# Reading an Antibody Interface, Candidate by Candidate

A lysine stands out on this target's surface. It sits in a loop between a glycine and a proline, and the antibody's light chain closed around it with aromatic rings and an acid. Nearby, a helix offered the opposite character: a run of acidic residues ending in an exposed tryptophan. A binder here had to satisfy both.

The target was a DUF1874 domain-containing protein from Pseudomonadota. The binder was an antibody Fv, made of a heavy chain (VH) and a light chain (VL). Every binding label below came from judging the interface in a predicted structure; neither the structures nor the outcomes were measured.

Target sequence: MIYLMNSAVMPAGAFGTYTYRPAAVDDLKAVLNGEHGEFQSCLGYAQNADLVEEWTGKRPAVARVTVEFKDGDRAIVMRLNSRVADPTTKGKPVSTDPKDWEIAWVEFTGAKS

Starting design: VH: EVQLVESGGGLVQPGGSLRLSCAASGFSIEYKRMHWVRQAPGKGLEWVGLISLLLDKTIYDPKFQDRATISADNSKNTAYLQMNSLRAEDTAVYYCARANLKVLDYWGQGTLVTVSS VL: DIQMTQSPSSLSASVGDRVTITCRASRDISGYLNWYQQKPGKAPKVLIYYADNLYEGVPSRFSGSGSGTDYTLTISSLQPEDFATYYCLQLDFPSATFGQGTKVEIK

Structure prediction before any mutation:
């Protein structure tokens, strides 16, 4: 399963190995276009969905779901860089400039006996 | 600092064409949709269309679909509006504006196009 | 195709008055409605985005409300610098439509 997430915070109880590597807007486009198979949106805020739509032309669902990583699951993660103030707390929509966002692939390998 | 500067306005004869430029600075037009909006003297704002470089798409108000072309040159950070078959009703100040998501947050000063009868 | 009906087309008011301007959309626009102020010879300036969010640097006497098809801009206590024309904009790719505008004049 591929999850679309706006945070890299690990789910409780998901012990294993996580690889974290750079990704780009084109990887988001590929996910939204089904090039990696089925995905589940875990975006918690409407403006994150609007941003993905801005970048890819497709609006993912806004859903606050519990993620349970299973061996071989992946996530594509998007989050504001720590150097960028949250634009929504300053009376502006979130930034659409990719340089203000960190996009990454996360791949989970479960602990095996 | 975000800045938008329109140019290319002036006097045109009926049946002629206009080609307007919108030079952007302080952000990249690759990642922000660029809109054209016009305003006839003493009248309200009228949306003309937009370009999205990320999606390689242009969208127009149906009123302008058959005679307007919006384009951009990413290397010059500049958007363009071409309109043909101009009439007196096309006399207006033409603005470009940047969209940040679903809001037009920065506008240029506008450029006046006058179509003489 | 979305139509925006803005009312009133003009109003006269005094400094200190509460002013209310409305926009009605021909269908549900899910709160993707923005409010703009325009002074003569100037480009429009955003006041409110997404129905009820105050844009950075805009005085708190401006507020927005509404959902679905009906939206309202309120100026709680009109100031001399608020005499201008106000526009609503529905903007949700690939659709964009301005209201007709409301001219706020000094009484």
């Amino acid at each position: 399963m591929i999850y679309l997430m706006n945070s890299a915070v690990m789910p409780a109880g998901a012990f294993g190995t996580y690889t974290y590597r750079p990704a780009a807007v084109d990887d988001l486009k590929a996910v939204l276009n089904g090039e990696h198979g089925e995905f589940q949106s875990c975006l918690g805020y409407a403006q994150n969905a609007d941003l993905v739509e801005e970048w890819t032309g497709k609006r993912p669902a806004v859903a606050r779901v519990t993620v349970e990583f299973k061996d071989g699951d992946r996530a594509i993660v998007m989050r504001l860089n720590s150097r960028v103030a949250d634009p929504t707390t300053k009376g502006k929509p979130v930034s659409t400039d990719p340089k203000d966002w960190e996009i990454a692939w996360v791949e989970f390998t479960g602990a095996k006996s | 600092e975000v800045q938008l500067v329109e140019s290319g306005g002036g006097l045109v004869q009926p049946g002629g064409s206009l080609r307007l430029s919108c030079a952007a600075s302080g952000f990249s037009i690759e990642y922000k949709r660029m809109h054209w909006v016009r305003q006839a003297p003493g009248k309200g704002l009228e949306w003309v269309g937009l370009i999205s470089l990320l999606l390689d798409k242009t969208i127009y108000d149906p009123k302008f679909q058959d005679r307007a072309t919006i384009s951009a040159d990413n290397s010059k950070n500049t958007a363009y509006l071409q309109m043909n078959s101009l009439r007196a009703e096309d006399t207006a100040v033409y603005y470009c504006a940047r969209a940040n998501l679903k809001v037009l947050d920065y506008w240029g000063q506008g450029t006046l196009v006058t179509v003489s009868s | 195709d979305i139509q925006m009906t803005q009312s009133p087309s003009s109003l006269s008011a005094s400094v200190g008055d509460r002013v209310t301007i409305t926009c009605r959309a021909s269908r549900d626009i899910s709160g993707y409605l923005n409010w703009y102020q325009q002074k003569p010879g100037k480009a429009p300036k955003v006041l409110i985005y997404y129905a009820d969010n105050l844009y950075e640097g805009v005085p708190s006497r401006f507020s927005g409300s509404g959902s679905g098809t009906d939206y309202t801009l309120t100026i709680s206590s009109l100031q001399p610098e608020d005499f201008a024309t106000y526009y609503c904009l529905q903007l949700d790719f690939p659709s964009a439509t301005f209201g007709q505008g409301t001219k706020v004049e000094i009484k």

Residues are counted straight along each chain, not by an antibody numbering scheme.

In the starting model, VL Tyr49, Tyr55 and Glu56 surrounded the target's Lys92, while VL Tyr50 lay on the target's Gln47. VH Arg33 paired with the target's Glu54, and VH Lys102 with its Glu53. VH Leu101 filled a pocket between the helix and the loop, lined by the target's Asp50, Leu51, Pro93 and Thr96. VH Tyr31 reached the far end of the loop, at Thr96, Asp97 and Pro98. This design was the first running best.

## 1. VH R33A with VH L101R

The first candidate changed CDR-H1 and CDR-H3 together. R33A and L101R left the predicted hold of the binder on the target, versus the running best, far looser. In the running best, VH Arg33 made a salt bridge with the target's Glu54, and VH Leu101 packed into the pocket around Asp50, Leu51, Pro93 and Thr96. The candidate gave no binding pose firm enough to read, so its new contacts are unknown. A likely reason is that alanine cannot pair with an acid, while arginine brings charge and bulk to a place that held a greasy side chain. The two effects cannot be separated. The starting design remained the running best.

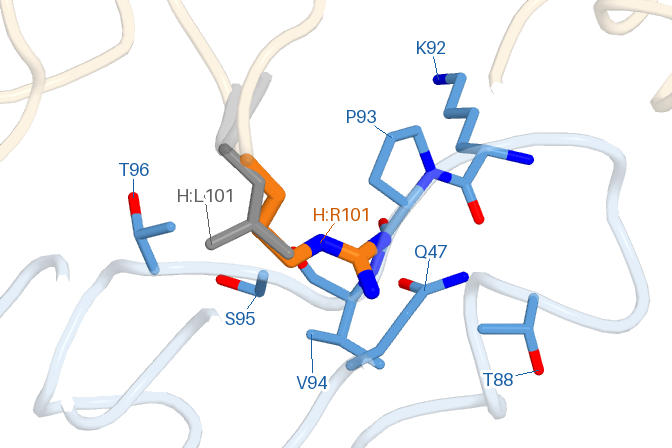
VH L101R laid onto the earlier design's pose, with the target's Gln47, Pro93, Val94 and Thr96 among the residues drawn (old side chain gray, new one orange, target blue). Throughout, dashed lines are the polar contacts of just the one model drawn; the discussion ignores those that don't recur across predictions.

## 2. VL E56S

This candidate carried a single mutation in CDR-L2, beside the target's Lys92. With E56S, this binder was predicted to grip the target about the same. VL Glu56 had made a salt bridge with Lys92, packed on Gly91 and Lys92, and shared a backbone-to-backbone hydrogen bond with Gly91. Serine has no charge, so the salt bridge went, but the packing and the backbone bond stayed. The inference is that those remaining contacts carried most of this residue's modelled value. The running best did not change.

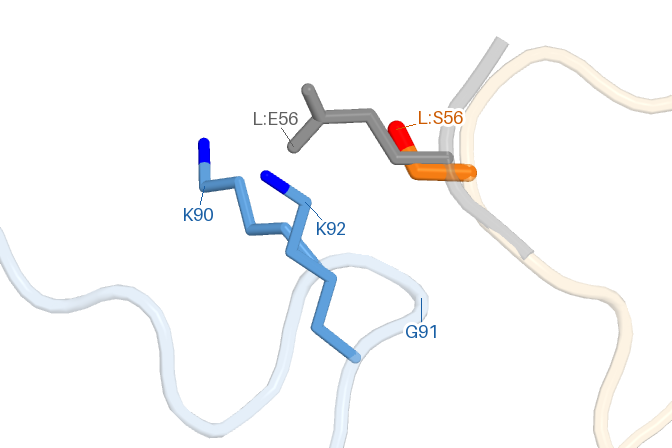
VL E56S beside the target's Lys90, Gly91 and Lys92.

## 3. VH R33N, VH L55H and VL Y49R

Three mutations were spread over CDR-H1, CDR-H2 and the light-chain framework. Owing to R33N, L55H and Y49R, the complex was predicted to weaken greatly. Before, VH Arg33 paired with the target's Glu54, VH Leu55 packed on Thr56 and Gly57, and VL Tyr49 lay across Gly91, Lys92 and Pro93 while hydrogen-bonding to the backbone of Lys92. No reliable pose emerged afterwards. Charge offers one plausible reason: asparagine gave up the positive partner for Glu54, and the new VL arginine brought a positive group towards Lys92. The share of each mutation is unknown. The running best stood.

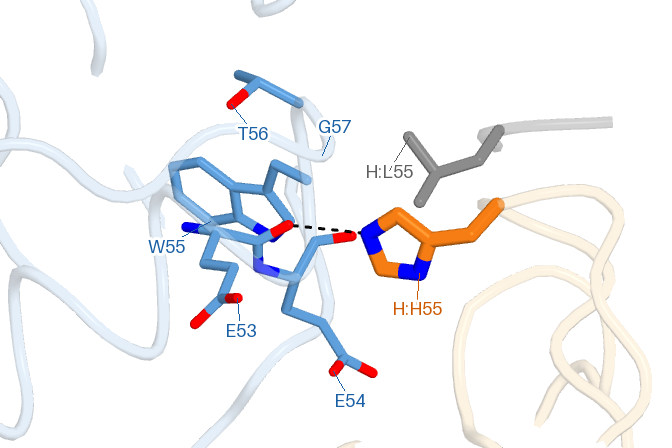
VH L55H near the target's Trp55, Thr56 and Gly57.

## 4. VH L101T with VH K102F

Neighbouring CDR-H3 residues changed here. Affinity annotation (L101T, K102F): a large predicted decline from the running best. VH Leu101 had occupied the pocket between the target's helix and loop, and VH Lys102 had packed on Asp50 and made a salt bridge with Glu53. The model again settled on no dependable pose. Threonine is smaller and more polar than leucine, and phenylalanine cannot answer an acid's charge, so both swaps plausibly suited their surroundings less well. Neither was tested alone. The starting design was kept.

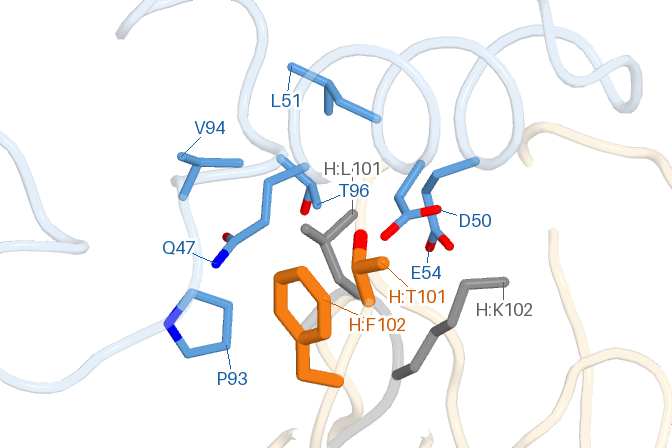
VH L101T and K102F laid onto the earlier design's pose, with the target's Asp50, Leu51, Pro93 and Thr96 among the residues drawn.

## 5. VH L55Y, VL Y49F and VL L54E

This candidate combined one CDR-H2 mutation with two light-chain mutations near the glycine-lysine loop. On the matter of L55Y, Y49F and L54E, binding was predicted to suffer. VH Tyr55 still packed on the target's Thr56 and Gly57, as leucine had. VL Phe49 kept its packing on Gly91, Lys92 and Pro93 but lost the hydrogen bond to the backbone of Lys92, since phenylalanine lacks tyrosine's hydroxyl. VL residue 54 merely grazed Gly91 before and after. VH Asn100 gained packing on Pro93, while VL Glu56 lost packing on Gly91. The missing hydrogen bond may have contributed, though the other mutations were not ruled out. The running best was unchanged.

## 6. VH L101H with VL Y55W

Here the central CDR-H3 leucine changed along with a CDR-L2 tyrosine. L101H and Y55W left the predicted hold of the binder, versus the running best, much looser. VH Leu101 had filled its pocket, and VL Tyr55 had packed on the target's Lys92. No trustworthy pose was available for comparison. Histidine is more polar than leucine, which may fit a greasy contact poorly; tryptophan is aromatic like tyrosine but larger. The pair does not reveal which swap mattered more. The starting design stayed in place.

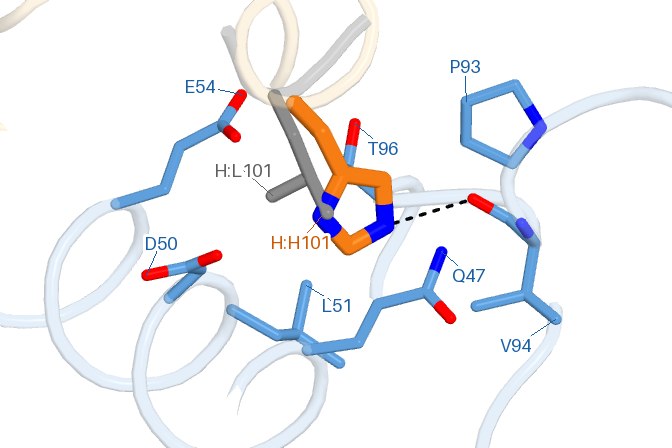
VH L101H with the target's Gln47, Leu51, Pro93 and Thr96 among the residues drawn.

## 7. VL Y49Q, VL Y50H and VL E56H

Three light-chain residues around the target's Lys92 and Gln47 changed at once. With Y49Q, Y50H and E56H, this binder was predicted to grip the target about the same. That is surprising given the contacts. VL Gln49 and His56 only skimmed Gly91, and His50 had no lasting contact, where Tyr50 had packed on Gln47. VH Leu54 lost its backbone hydrogen bond to Lys29, and VH Leu101 and Val103 lost packing on Pro93. In return, VH Arg33 formed a salt bridge with Glu53, and VL Tyr32 packed on the target's Arg59. Those gains may have offset the losses, but the contacts alone do not settle it. With no predicted gain, the candidate was not carried forward.

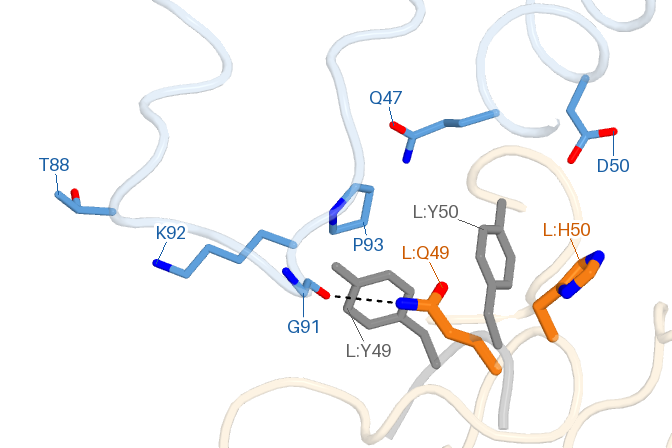
VL Y49Q and Y50H near the target's Gln47, Gly91, Lys92 and Pro93.

## 8. VL Y50F

A single CDR-L2 mutation removed one hydroxyl group. Owing to Y50F, the complex was predicted to strengthen. VL Phe50 packed on the target's Gln47 just as Tyr50 had. Elsewhere, the side chain of VH Asn100 gained a hydrogen bond to the backbone of Val94. The tyrosine's hydroxyl had no recorded partner on the target, so losing it plausibly cost little while the aromatic surface remained. Because this mutation stood alone, the predicted gain belongs to it. The design with VL Phe50 became the running best.

## 9. VH Y31F, VH L54T and VL Y55R

This candidate touched CDR-H1, CDR-H2 and CDR-L2. Affinity annotation (Y31F, L54T, Y55R): a predicted decline from the running best. VH Phe31 kept the backbone hydrogen bond to the target's Thr96 and the packing on Asp97 and Pro98. VH Thr54 still packed on Trp55 and gained a backbone hydrogen bond to Lys29. The clearest local loss was in VL, where Arg55 only brushed Gly91 instead of packing on Lys92. VH Asn100 also lost a hydrogen bond to the backbone of Pro93, VH Leu101 its packing on Pro93, and VL Glu56 its packing on Gly91. Like charges at VL Arg55 and Lys92 offer a plausible reason, not an isolated one. The VL Phe50 design remained the running best.

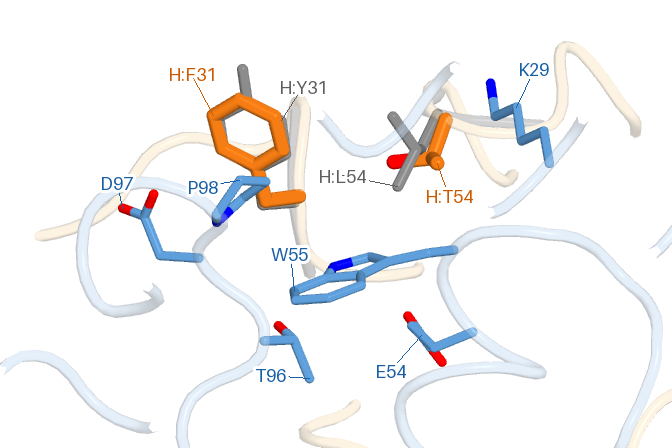
VH Y31F and L54T with the target's Trp55, Thr96, Asp97 and Pro98 among the residues drawn.

## 10. VL Y49R with VL Y55E

Both tyrosines next to the target's Lys92 were replaced. On the matter of Y49R and Y55E, binding was predicted to suffer. VL Arg49 barely met Pro93, having lost the packing and the hydrogen bond that Tyr49 made, and VL Glu55 held no steady contact. VH Arg33 gained hydrogen bonds to the backbones of Glu53 and Glu54, and VH Asn100 gained one to Thr96 while losing one to the backbone of Pro93. VH Tyr31 lost its backbone bond to Thr96 and its packing on Asp97. An acid near a lysine might look attractive, yet no salt bridge appeared; losing two aromatic surfaces was probably the greater cost. The running best held.

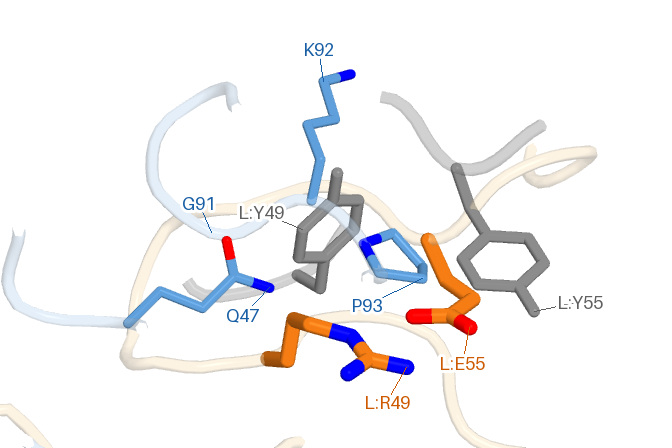
VL Y49R and Y55E around the target's Gly91, Lys92 and Pro93.

## 11. VH K32S with VH N100Q

One mutation lay in CDR-H1 and the other in CDR-H3, both facing the target's loop. K32S and N100Q left the predicted hold of the binder, versus the running best, tighter. VH Ser32 kept the hydrogen bond to Thr96 that Lys32 had made. VH Asn100 had hydrogen-bonded to the backbones of Pro93 and Val94; Gln100 instead packed on Pro93 and hydrogen-bonded to Thr96. Glutamine carries the same amide on a longer chain, which may have helped it make both contacts. The two mutations were tested only together, so they share the result. Both joined VL Phe50 in the new running best.

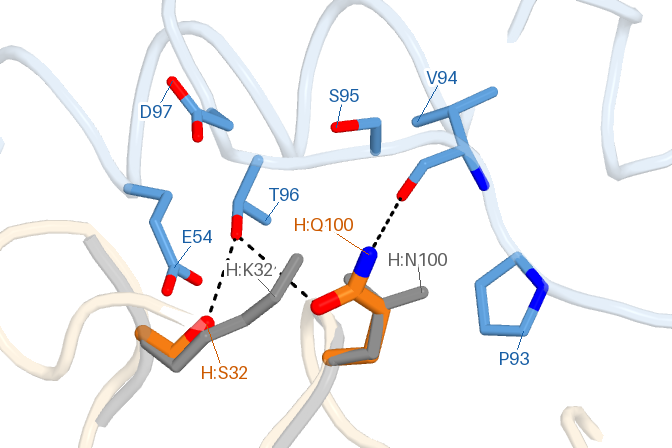
VH N100Q and K32S near the target's Pro93, Val94, Ser95 and Thr96.

## 12. VH Y106K, VL Y49R and VL L54A

All these positions lay near the target's glycine-lysine loop. With Y106K, Y49R and L54A, this binder was predicted to grip the target far worse. VH Tyr106 had only grazed Lys92, and Lys106 found no steady contact. VL Arg49 kept a hydrogen bond to the backbone of Lys92 but lost tyrosine's packing. VL residue 54 touched Gly91 lightly either way. Farther off, VH Ser32 lost its bond to Thr96, Leu101 its packing on Gln47, and Val103 its packing on Pro93. Two new positive charges near Lys92 plausibly hurt, though no single mutation can be blamed from this candidate. The running best was retained.

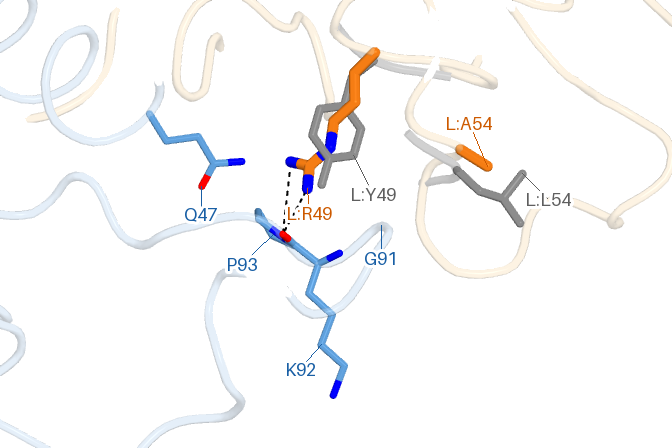
VL Y49R and L54A near the target's Gly91, Lys92 and Pro93.

## 13. VH R33S, VH L101N and VL L54V

Two central heavy-chain residues changed alongside a peripheral light-chain one. Owing to R33S, L101N and L54V, the complex was predicted to weaken greatly. VH Ser33 only skimmed the target's Glu54. VH Asn101 gained a side-chain hydrogen bond to the backbone of Gln47 and a backbone hydrogen bond to Glu54, but of Leu101's broad packing only the contact with Val94 survived. VL Val54 grazed Gly91 much as leucine had. The new polar bonds evidently did not make up the predicted loss; a likely reason is that asparagine offers less greasy surface than leucine. The design with VH Ser32 and Gln100 stayed the running best.

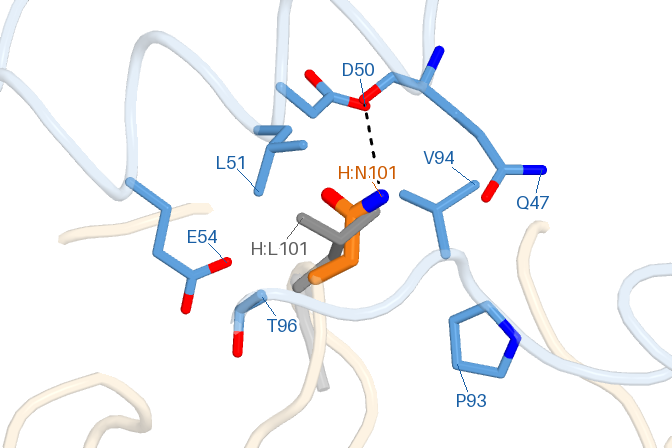
VH L101N in the pocket formed by the target's Gln47, Asp50, Leu51 and Pro93, among others.

## 14. VL Y55N

This was a lone mutation in CDR-L2. Affinity annotation (Y55N): a predicted decline from the running best. VL Tyr55 had packed on the target's Lys92; Asn55 made only passing contact with Gly91 and Lys92. VL Tyr49 gained a hydrogen bond to the backbone of Gly91, but VL Glu56 lost its backbone-to-backbone bond there, and VH Gln100 lost its bond to Thr96. Asparagine has no aromatic ring to lay against the lysine, which probably explains part of the decline. With no partner mutation, the predicted cost can be assigned to this swap. The running best did not move.

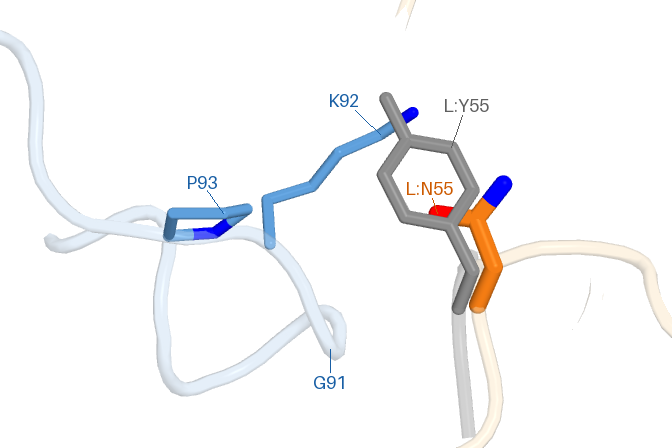
VL Y55N near the target's Gly91, Lys92 and Pro93.

## 15. VH Y106N, VL F93V and VL P94S

These mutations sat at the edge of the interface, in CDR-H3 and CDR-L3. On the matter of Y106N, F93V and P94S, binding was predicted to improve. VL Phe93 had only grazed the target's Glu53, while Val93 packed on it. VL residue 94 had no steady contact before or after. VH Asn106 lost tyrosine's light touch on Lys92, and VH Val103 lost its packing on Pro93. The contacts explain little of the gain, and the three mutations cannot be ranked. All three were carried into the new running best.

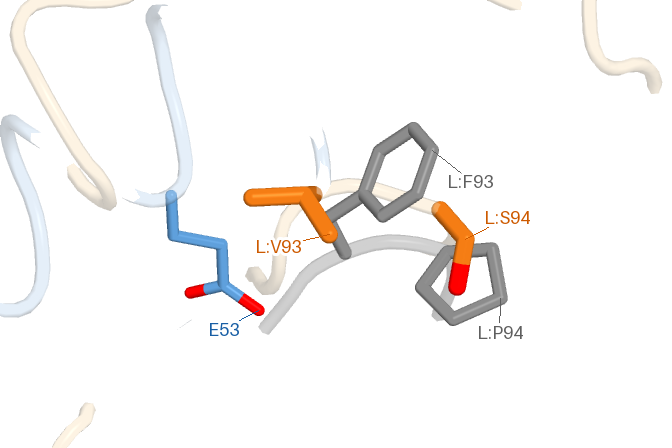
VL F93V and P94S near the target's Glu53.

## 16. VL Y49R

This mutation, seen earlier in company, now stood alone. Y49R left the predicted hold of the binder, versus the running best, far looser. VL Tyr49 had packed on the target's Gly91, Lys92 and Pro93 and hydrogen-bonded to the backbone of Lys92; Arg49 only brushed all of them. VH Tyr31 and Ser32 lost their hydrogen bonds to Thr96, and VH Lys102 its packing on Asp50, while Tyr31 gained packing on Lys99. A positive side chain facing Lys92 is a likely source of the trouble. The running best, with VL Tyr49 intact, was kept.

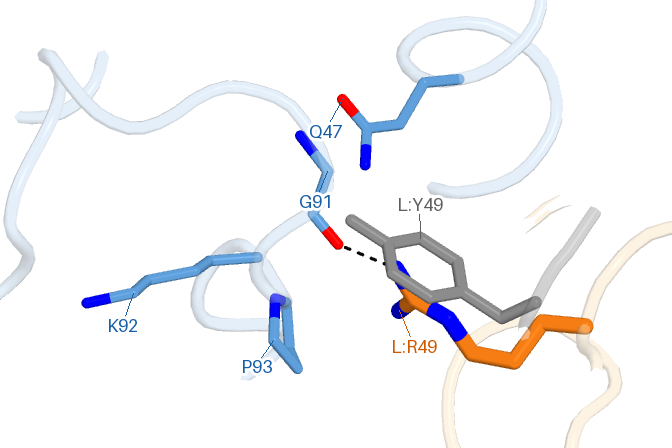
VL Y49R near the target's Gln47, Gly91, Lys92 and Pro93.

## 17. VH Y31R, VL Y49N and VL Y55G

Three tyrosines at the two ends of the target's loop were replaced. With Y31R, Y49N and Y55G, this binder was predicted to grip the target far worse. VH Arg31 gained a salt bridge with Asp97 and packed on Asp97, Pro98 and Lys99, but it lost the backbone bond to Thr96 and sat close to the like-charged Lys99. VL Asn49 and Gly55 made no steady contact. VH Ser32 lost its bond to Thr96, and both VH Leu101 and VL Phe50 lost packing on Gln47. The loss of both aromatic rings beside Lys92 probably outweighed the new salt bridge. The running best was unaltered.

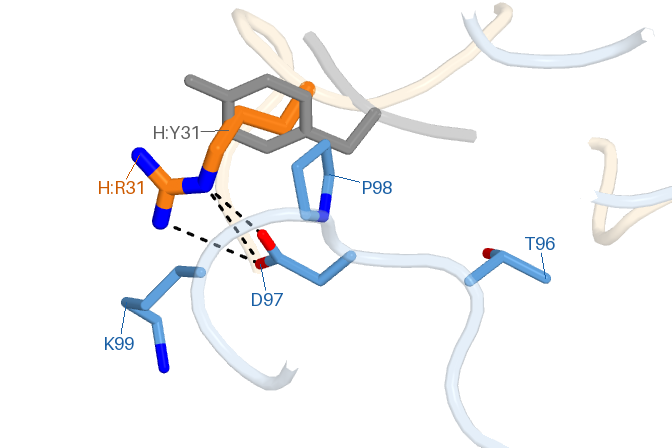
VH Y31R near the target's Thr96, Asp97, Pro98 and Lys99.

## 18. VH Y31N, VH R33K and VL F50H

This candidate changed two CDR-H1 residues and revisited VL position 50. Owing to Y31N, R33K and F50H, the complex was predicted to weaken greatly. VH Asn31 hydrogen-bonded to the target's Asp97 and packed on Pro98, but lost the backbone bond to Thr96. VH Lys33 kept a positive charge yet only grazed Glu54, and VL His50 lost phenylalanine's packing on Gln47. VH Gln100 gained packing on Thr96 and Leu101 a backbone bond to Glu54, while Ser32, Leu101 and Lys102 each lost contacts. Lysine's failure to replace arginine suggests that charge alone was not enough at VH position 33, though the mutations were not separated. The running best stayed as it was.

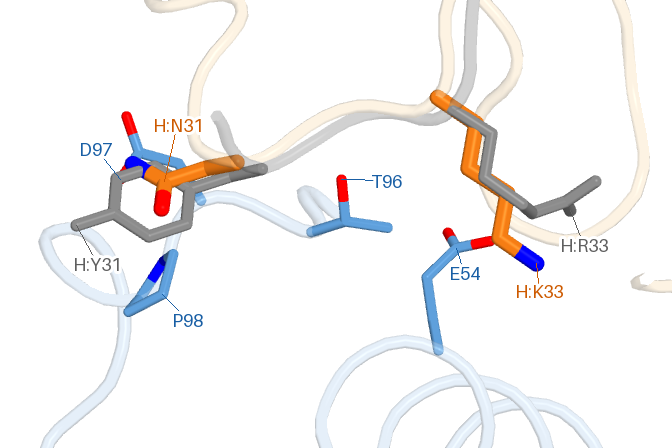
VH Y31N and R33K near the target's Glu54, Thr96, Asp97 and Pro98.

## The final design

The overall best was the design completed by candidate 15, carrying VH K32S, N100Q and Y106N with VL Y50F, F93V and P94S. It was predicted to bind far better than the start, through a confidently modelled interface.

Final design: VH: EVQLVESGGGLVQPGGSLRLSCAASGFSIEYSRMHWVRQAPGKGLEWVGLISLLLDKTIYDPKFQDRATISADNSKNTAYLQMNSLRAEDTAVYYCARAQLKVLDNWGQGTLVTVSS VL: DIQMTQSPSSLSASVGDRVTITCRASRDISGYLNWYQQKPGKAPKVLIYFADNLYEGVPSRFSGSGSGTDYTLTISSLQPEDFATYYCLQLDVSSATFGQGTKVEIK

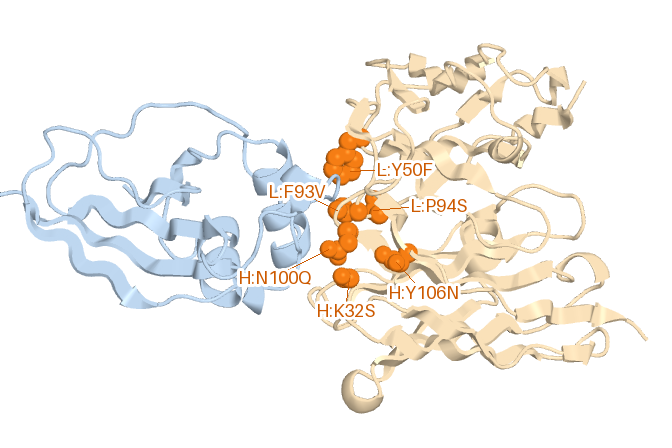
The whole final complex, with the target pale blue, the binder pale orange, and the side chains that differ from the start shown as orange spheres.

## What this target wants from a binder

Around the target's Lys92, the predictions favor aromatic side chains. VL Tyr49 should stay: arginine alone was predicted to be very costly there, although glutamine was tolerated within one combination. VL Tyr55 should also stay, since asparagine alone weakened the modelled complex and every other replacement came in a losing combination. VL Glu56 is more forgiving, because serine did about as well. On the target's Gln47, VL position 50 favors phenylalanine over tyrosine.

In the pocket between helix and loop, the predictions favor a greasy residue at VH position 101. Arginine, threonine, histidine and asparagine all appeared in heavily weakened candidates, though never alone. Facing the acidic helix, VH Arg33 looks worth keeping opposite Glu54, with the same caution, and VH Lys102 suits Asp50 and Glu53 by charge. Along the loop towards Thr96, small polar serine at VH 32 and glutamine at VH 100 worked as a pair, while VH Tyr31 was never improved upon.

What to avoid, on these predictions, is added positive charge beside Lys92, polar groups in the leucine pocket, and the loss of aromatic surface from VL. The edge positions, VH 106 and VL 93 and 94, seem open to change, but which of their mutations helped remains unresolved.